Target, the bacterial nitrogen fixation protein NifX: MKIAFTTSDRIHINAHFGWAREIDVYEISDQGYEFIETLKFEGDLKQDGNEDKVTPKLEALYDCTIVYVSAIGGTAAAKLIKKGVTPVKAKSEQDKIVDVLDKLVQTLKGSPPPWLRKALQQKPSSFEDDLEEETVV

Starting design, an 83-residue minibinder: HSVEDELLELVLFLVRAFGPEQGVTILAAEISRTYGDPEKVYFDEEFKRLIRELVEALERGASDEEKREIIRRMVEVARRLRQ

The site on NifX centred on a largely hydrophobic strand surface (I66, Y68, T86, V88), flanked by a helix bearing I81 and K82 and by the stretch from K103 to L116. The binder laid helix 1 along that stretch, helix 2 over the strands, and helix 3 against target I81 and K82. Every structure and outcome described here was computed, and none was measured.

## Mutant 1: F13, R33 and E39

The combination of F13→D, R33→Q and E39→I was predicted to be severely damaging. No reliable complex emerged. In the parent sequence, binder F13 lay against target T107, P112, P113 and L116, binder R33 against target I81 and G84, and binder E39 formed a salt bridge with target K82. Putting a charge on a hydrophobic patch and removing an ion pair were both plausible causes.

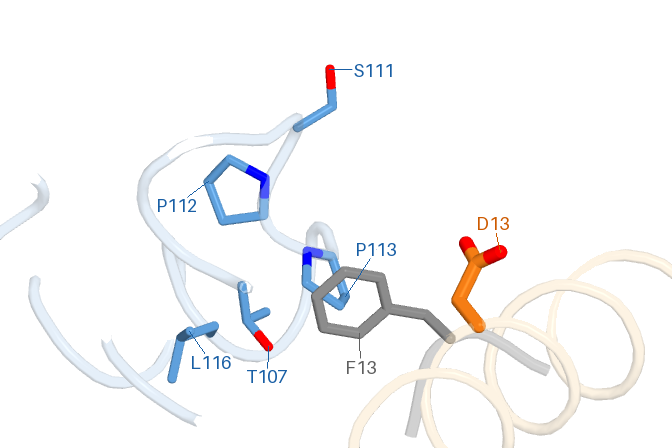
F13→D beside target T107, P112, P113 and L116, with the old side chain gray, the new one orange and the target blue. Only one of the repeated predictions is pictured each time, with dashes for its possible hydrogen bonds; a bond that most other predictions lack is treated as absent in the text.

## Mutant 2: A17, T25 and A29

Predicted affinity decreased sharply with A17→Y, T25→F and A29→W, and the binder could not be placed with confidence. Binder A17 had sat against target T107, its backbone hydrogen-bonded to target K103. On helix 2, T25 had grazed target P87 and A29 had touched target I81. These small residues probably allowed a close approach that aromatic rings obstructed.

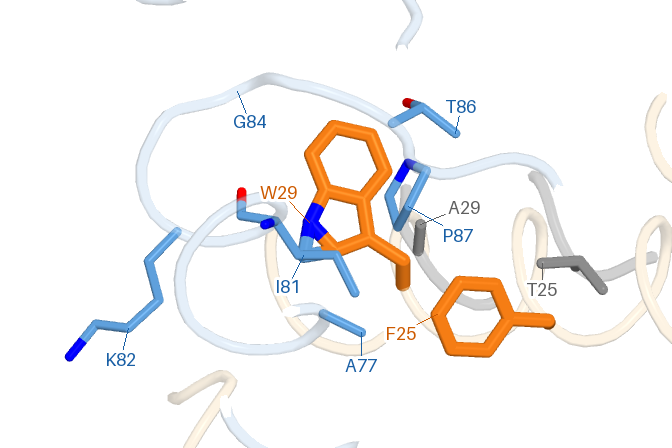
A29→W and T25→F with target I81, T86 and P87.

## Mutant 3: V15 and L58

V15→I and L58→I were predicted to be advantageous, and both entered the parent sequence. Neither position, in helices 1 and 4 respectively, touched the target consistently before or after. Elsewhere, binder A29 gained contact with target T86, and binder Y42 with target A78. Altered packing within the binder may have adjusted its binding face.

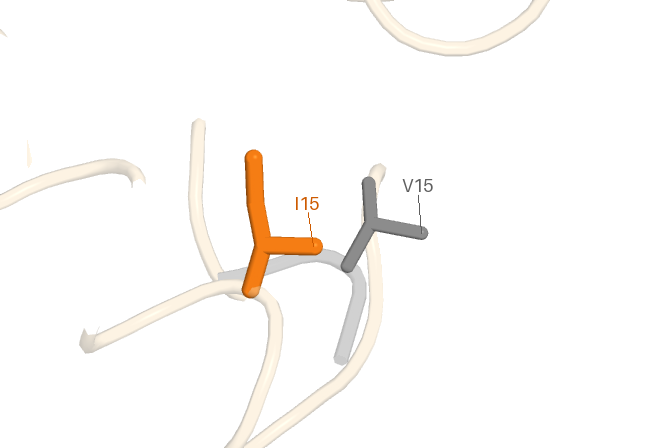
V15→I, with no target residue near enough to be drawn.

## Mutant 4: A29 and Y35

With A29→M and Y35→H, predicted affinity decreased greatly. The methionine kept alanine's contacts with target I81 and T86 and also reached P87, but the binder shifted and its E39 stopped packing against target K82. Binder position 35 lost its contact with target E134. The longer side chain at 29 may have displaced helix 2, so its extra contact need not have meant a better fit.

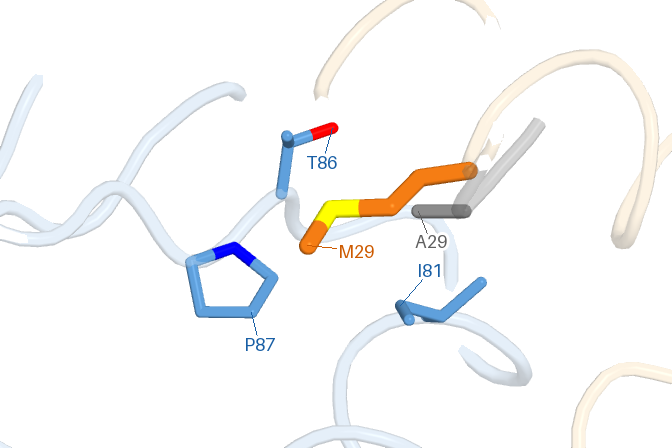
A29→M with target I81, T86 and P87.

## Mutant 5: I15 and Q22

I15→K and Q22→F increased predicted affinity and were carried forward. Binder Q22, on helix 2, had touched target V88 and K91 and hydrogen-bonded to the backbone of target K89. Phenylalanine gave up that bond and settled against target I66, Y68, V88 and L104, a suitably nonpolar setting for a ring.

The binder shifted, bringing its E6, F13 and A17 against target P114, S111 and K103 respectively. Binder A17 left target T107, and binder F18 left target I66 and Y68. K15 made no lasting contact with the target, but its share of the gain could not be separated from that of F22.

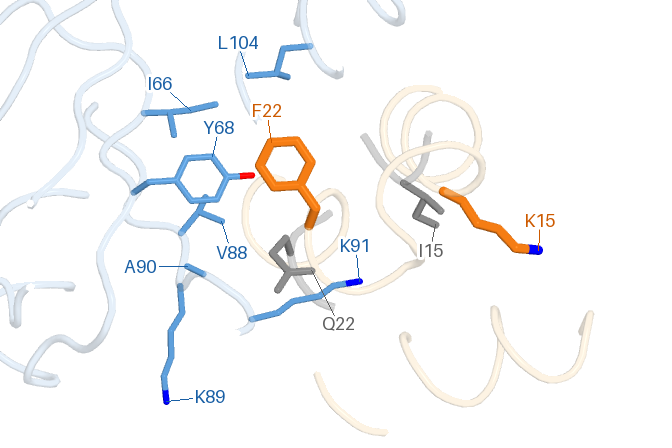
Q22→F and I15→K with target I66, Y68, V88, K89 and L104.

## Mutant 6: E6, L10 and A17

Together, E6→D, L10→F and A17→V were predicted to be highly damaging. The shorter aspartate lost both the salt bridge to target K118 and the contact with target P114. Binder F10 retained target P113 and L116 but not W115, which binder L7 now touched, while binder V17 still met target K103. Binder F22 also lost target I66 and L104, suggesting that the disturbance spread beyond helix 1.

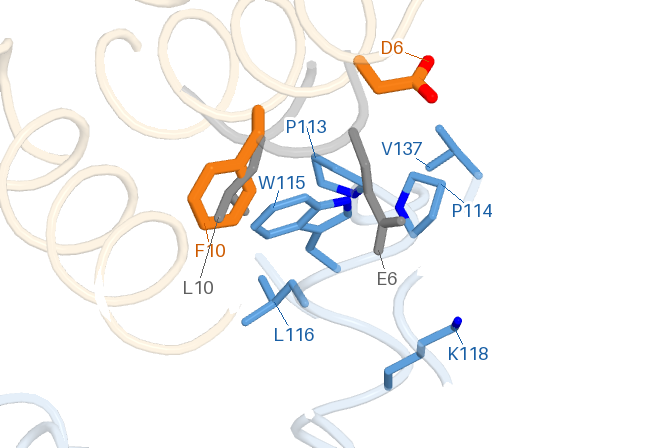
L10→F and E6→D with target P113, P114, W115, L116 and K118.

## Mutant 7: F22 and F47

Predicted affinity decreased with F22→Q and F47→Y. Glutamine recovered its hydrogen bond to the target K89 backbone, and binder F18 returned to target I66 and Y68, but helix 1 lost its packing against target P114, S111 and K103. Position 47, in helix 4, stayed off the interface. Either the loss of the ring at 22 or the new hydroxyl's effect on the binder's fold could have been responsible.

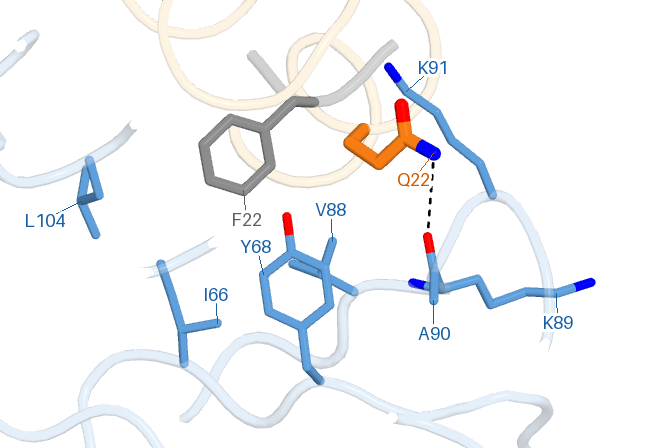
F22→Q with target I66, Y68, V88, K89 and K91.

## Mutant 8: E9 and F13

E9→K with F13→I was predicted to be damaging. Lysine lost the contact that binder E9 had made with target P113. The ring of binder F13 had spanned target T107, S111, P112, P113 and L116, whereas isoleucine reached only P113. Aromatic faces pack well against prolines, and a smaller, branched side chain apparently could not cover this patch.

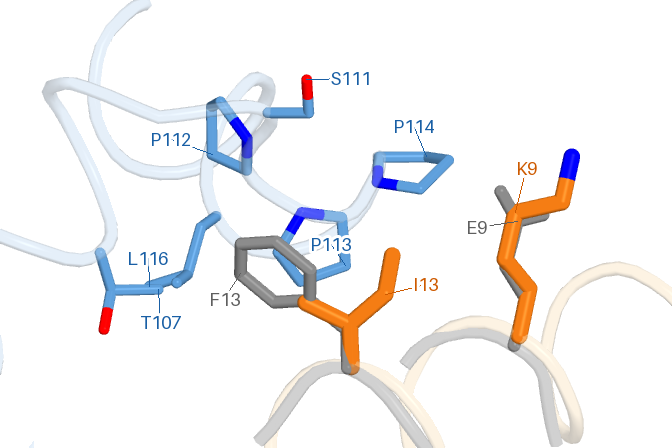
F13→I and E9→K with target T107, S111, P112, P113 and L116.

## Mutant 9: E9, R33 and Y42

E9→W, R33→L and Y42→F brought a large decrease in predicted affinity and left no dependable model of the complex. Binder R33 had packed against target I81 and G84 and donated a hydrogen bond to the I81 backbone, which a leucine side chain cannot do. That loss was one possible cause, alongside added bulk near target P113 and the removal of a hydroxyl from binder Y42, which had rested on target I81.

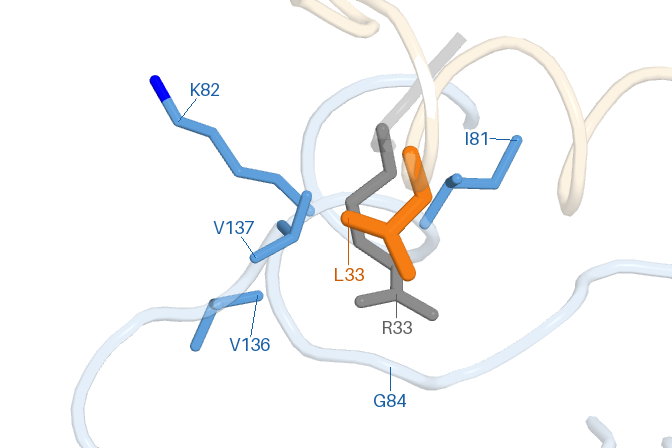
R33→L with target I81, K82 and G84.

## Mutant 10: F22 and A28

Pairing F22→Q with A28→G was predicted to be damaging. Glutamine hydrogen-bonded to target Y68 and the K89 backbone, and binder F18 regained target I66 and Y68. However, binder E6, E9 and L10 lost target P114, P113 and L116 respectively. Position 28 had no persistent target contact, but glycine there may have destabilized helix 2.

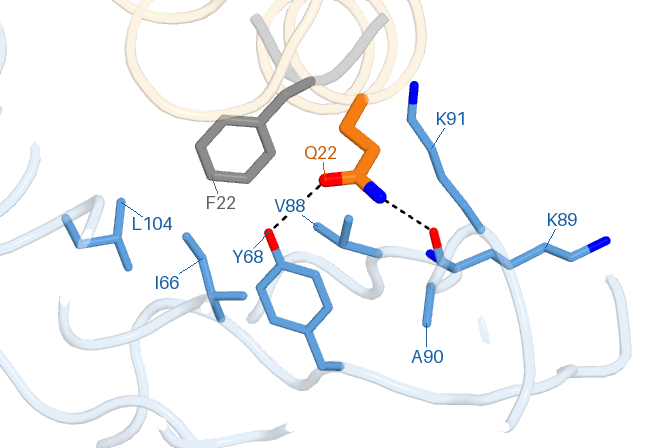
F22→Q with target Y68, V88, K89 and L104.

## Mutant 11: E30 and E39

Predicted affinity decreased steeply after E30→M and E39→S, and the binding arrangement became uncertain. Binder E30 had rested against target W115, while binder E39 had both packed against target K82 and paired with its charge. Serine is short and neutral, so the missing salt bridge was a reasonable explanation, although the methionine may also have contributed.

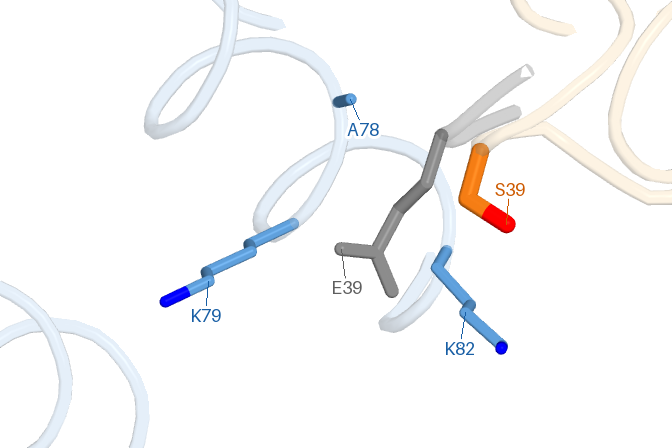
E39→S with target A78, K79 and K82.

## Mutant 12: E9 and L10

The replacements E9→D and L10→V were predicted to be strongly damaging. Each shortened a helix 1 side chain while preserving its character. Binder D9 only brushed target P113, and binder V10 kept target P113 and W115 but fell short of L116. Other losses included the hydrogen bond from binder R33 to the target I81 backbone. Reach seemed to matter here as well as chemical class.

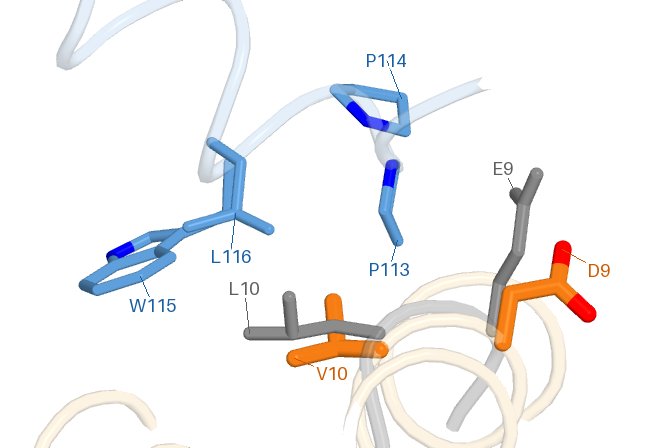
L10→V and E9→D with target P113, W115 and L116.

## Mutant 13: F22 and D37

F22→Y and D37→Y greatly decreased predicted affinity, with no trustworthy placement of the binder. The first added a hydroxyl to the ring lying among target I66, Y68, V88 and L104, where it may have lacked room. The second removed the salt bridge between a binder loop and target K82. Either could have accounted for the result.

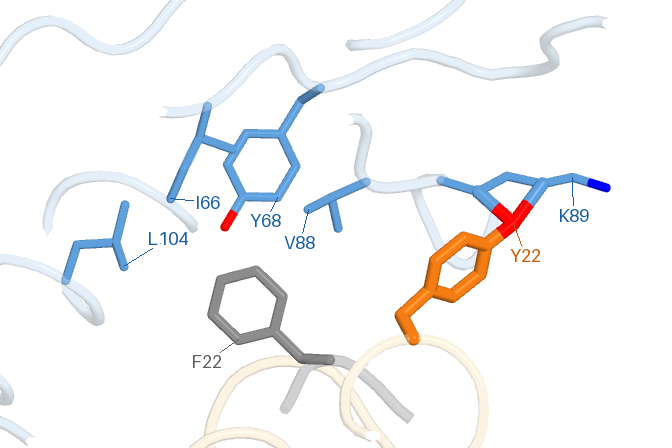
F22→Y with target I66, Y68, V88 and L104.

## Mutant 14: V3, F22 and I51

The set V3→P, F22→Q and I51→E was predicted to be advantageous and became part of the parent sequence. Binder Q22 packed against target Y68 and V88 and hydrogen-bonded to Y68 and the K89 backbone. Binder F18 regained target I66 and Y68, and binder A17 regained target T107, while binder E6, L10 and F13 lost target P114, P113 and S111 respectively.

Neither P3, early in helix 1, nor E51, in helix 4, engaged the target. Since F22→Q had also appeared in mutants 7 and 10, these companions may have made the difference, in a way the contacts did not explain.

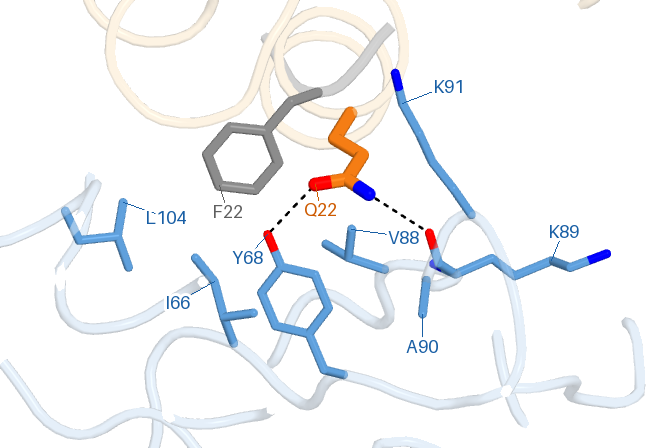
F22→Q with target I66, Y68, V88 and K89.

## Mutant 15: L10 and D37

L10→N and D37→K were predicted to be very damaging. The polar asparagine gave up leucine's contact with target L116 and merely skimmed target P113, P114 and W115. Lysine at 37 abolished the salt bridge with target K82 and may have been repelled by it. New contacts from binder I26 to target W115 and binder R33 to target I81 did not compensate.

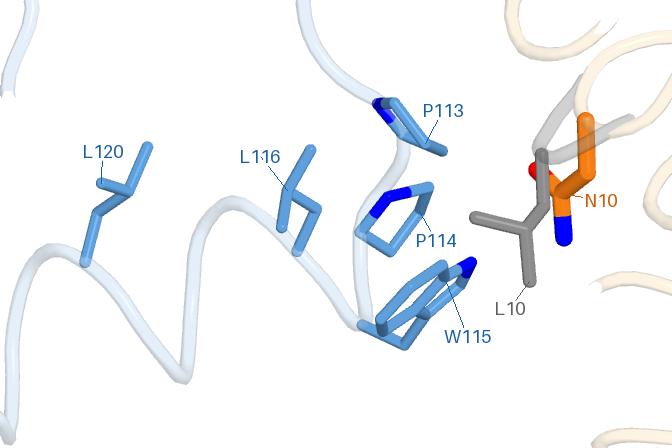
L10→N with target P113, P114, W115 and L116.

## Mutant 16: E6 and A17

With E6→R and A17→L, predicted affinity decreased substantially. Binder position 6 only grazed target W115 with either charge. Leucine at 17 kept target T107 and added L104, but binder Q22 lost its hydrogen bond to target Y68. The extra bulk may have disturbed the fit, though an effect of the charge reversal could not be excluded.

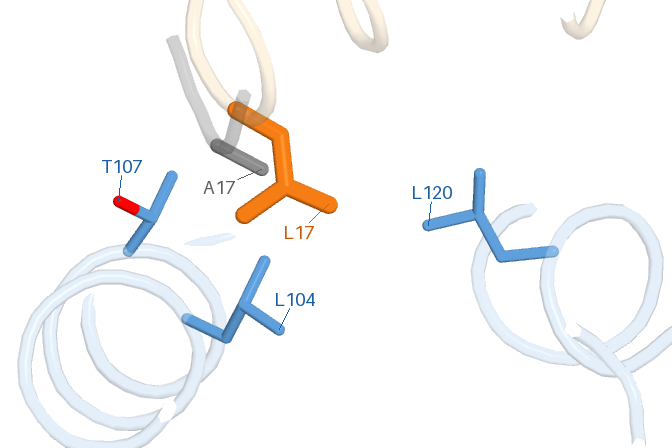
A17→L with target L104, T107 and L120.

## The resulting design

The best design overall was mutant 14: HSPEDELLELVLFLKRAFGPEQGVTILAAEISRTYGDPEKVYFDEEFKRLERELVEAIERGASDEEKREIIRRMVEVARRLRQ

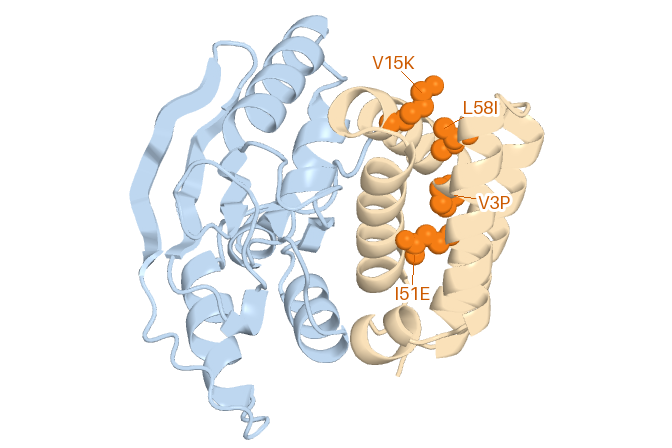
The whole final complex, with the target pale blue, the binder pale orange and side chains that differ from the start as orange spheres.

Its predicted affinity was far greater than that of the starting design. The net replacements were V3→P, V15→K, I51→E and L58→I, none in steady contact with the target, so their benefit was presumably indirect. No mutant tested a replacement alone, which leaves the preferences at individual positions as inferences.

On helix 1, the predictions favored leucine at 10 to reach target L116, phenylalanine at 13 to cover target T107, P112 and L116, and a small alanine at 17. Binder F18 and I26, never varied, supplied hydrophobic cover for the target strands. Position 22 accommodated either phenylalanine for packing or glutamine for hydrogen bonds to target Y68 and K89, depending on the accompanying replacements.

Around target I81 and K82, the predictions favored a binder with alanine at 29, arginine at 33 to hydrogen-bond with target T86 and the I81 backbone, and acidic residues at 37 and 39 to pair with K82. Binder P38, Y42 and F43 completed the packing along that target helix. The changes to avoid, on these predictions, were bulk at 17 or 29, smaller or polar side chains at 10 or 13, and removal of the negative charges facing target K82.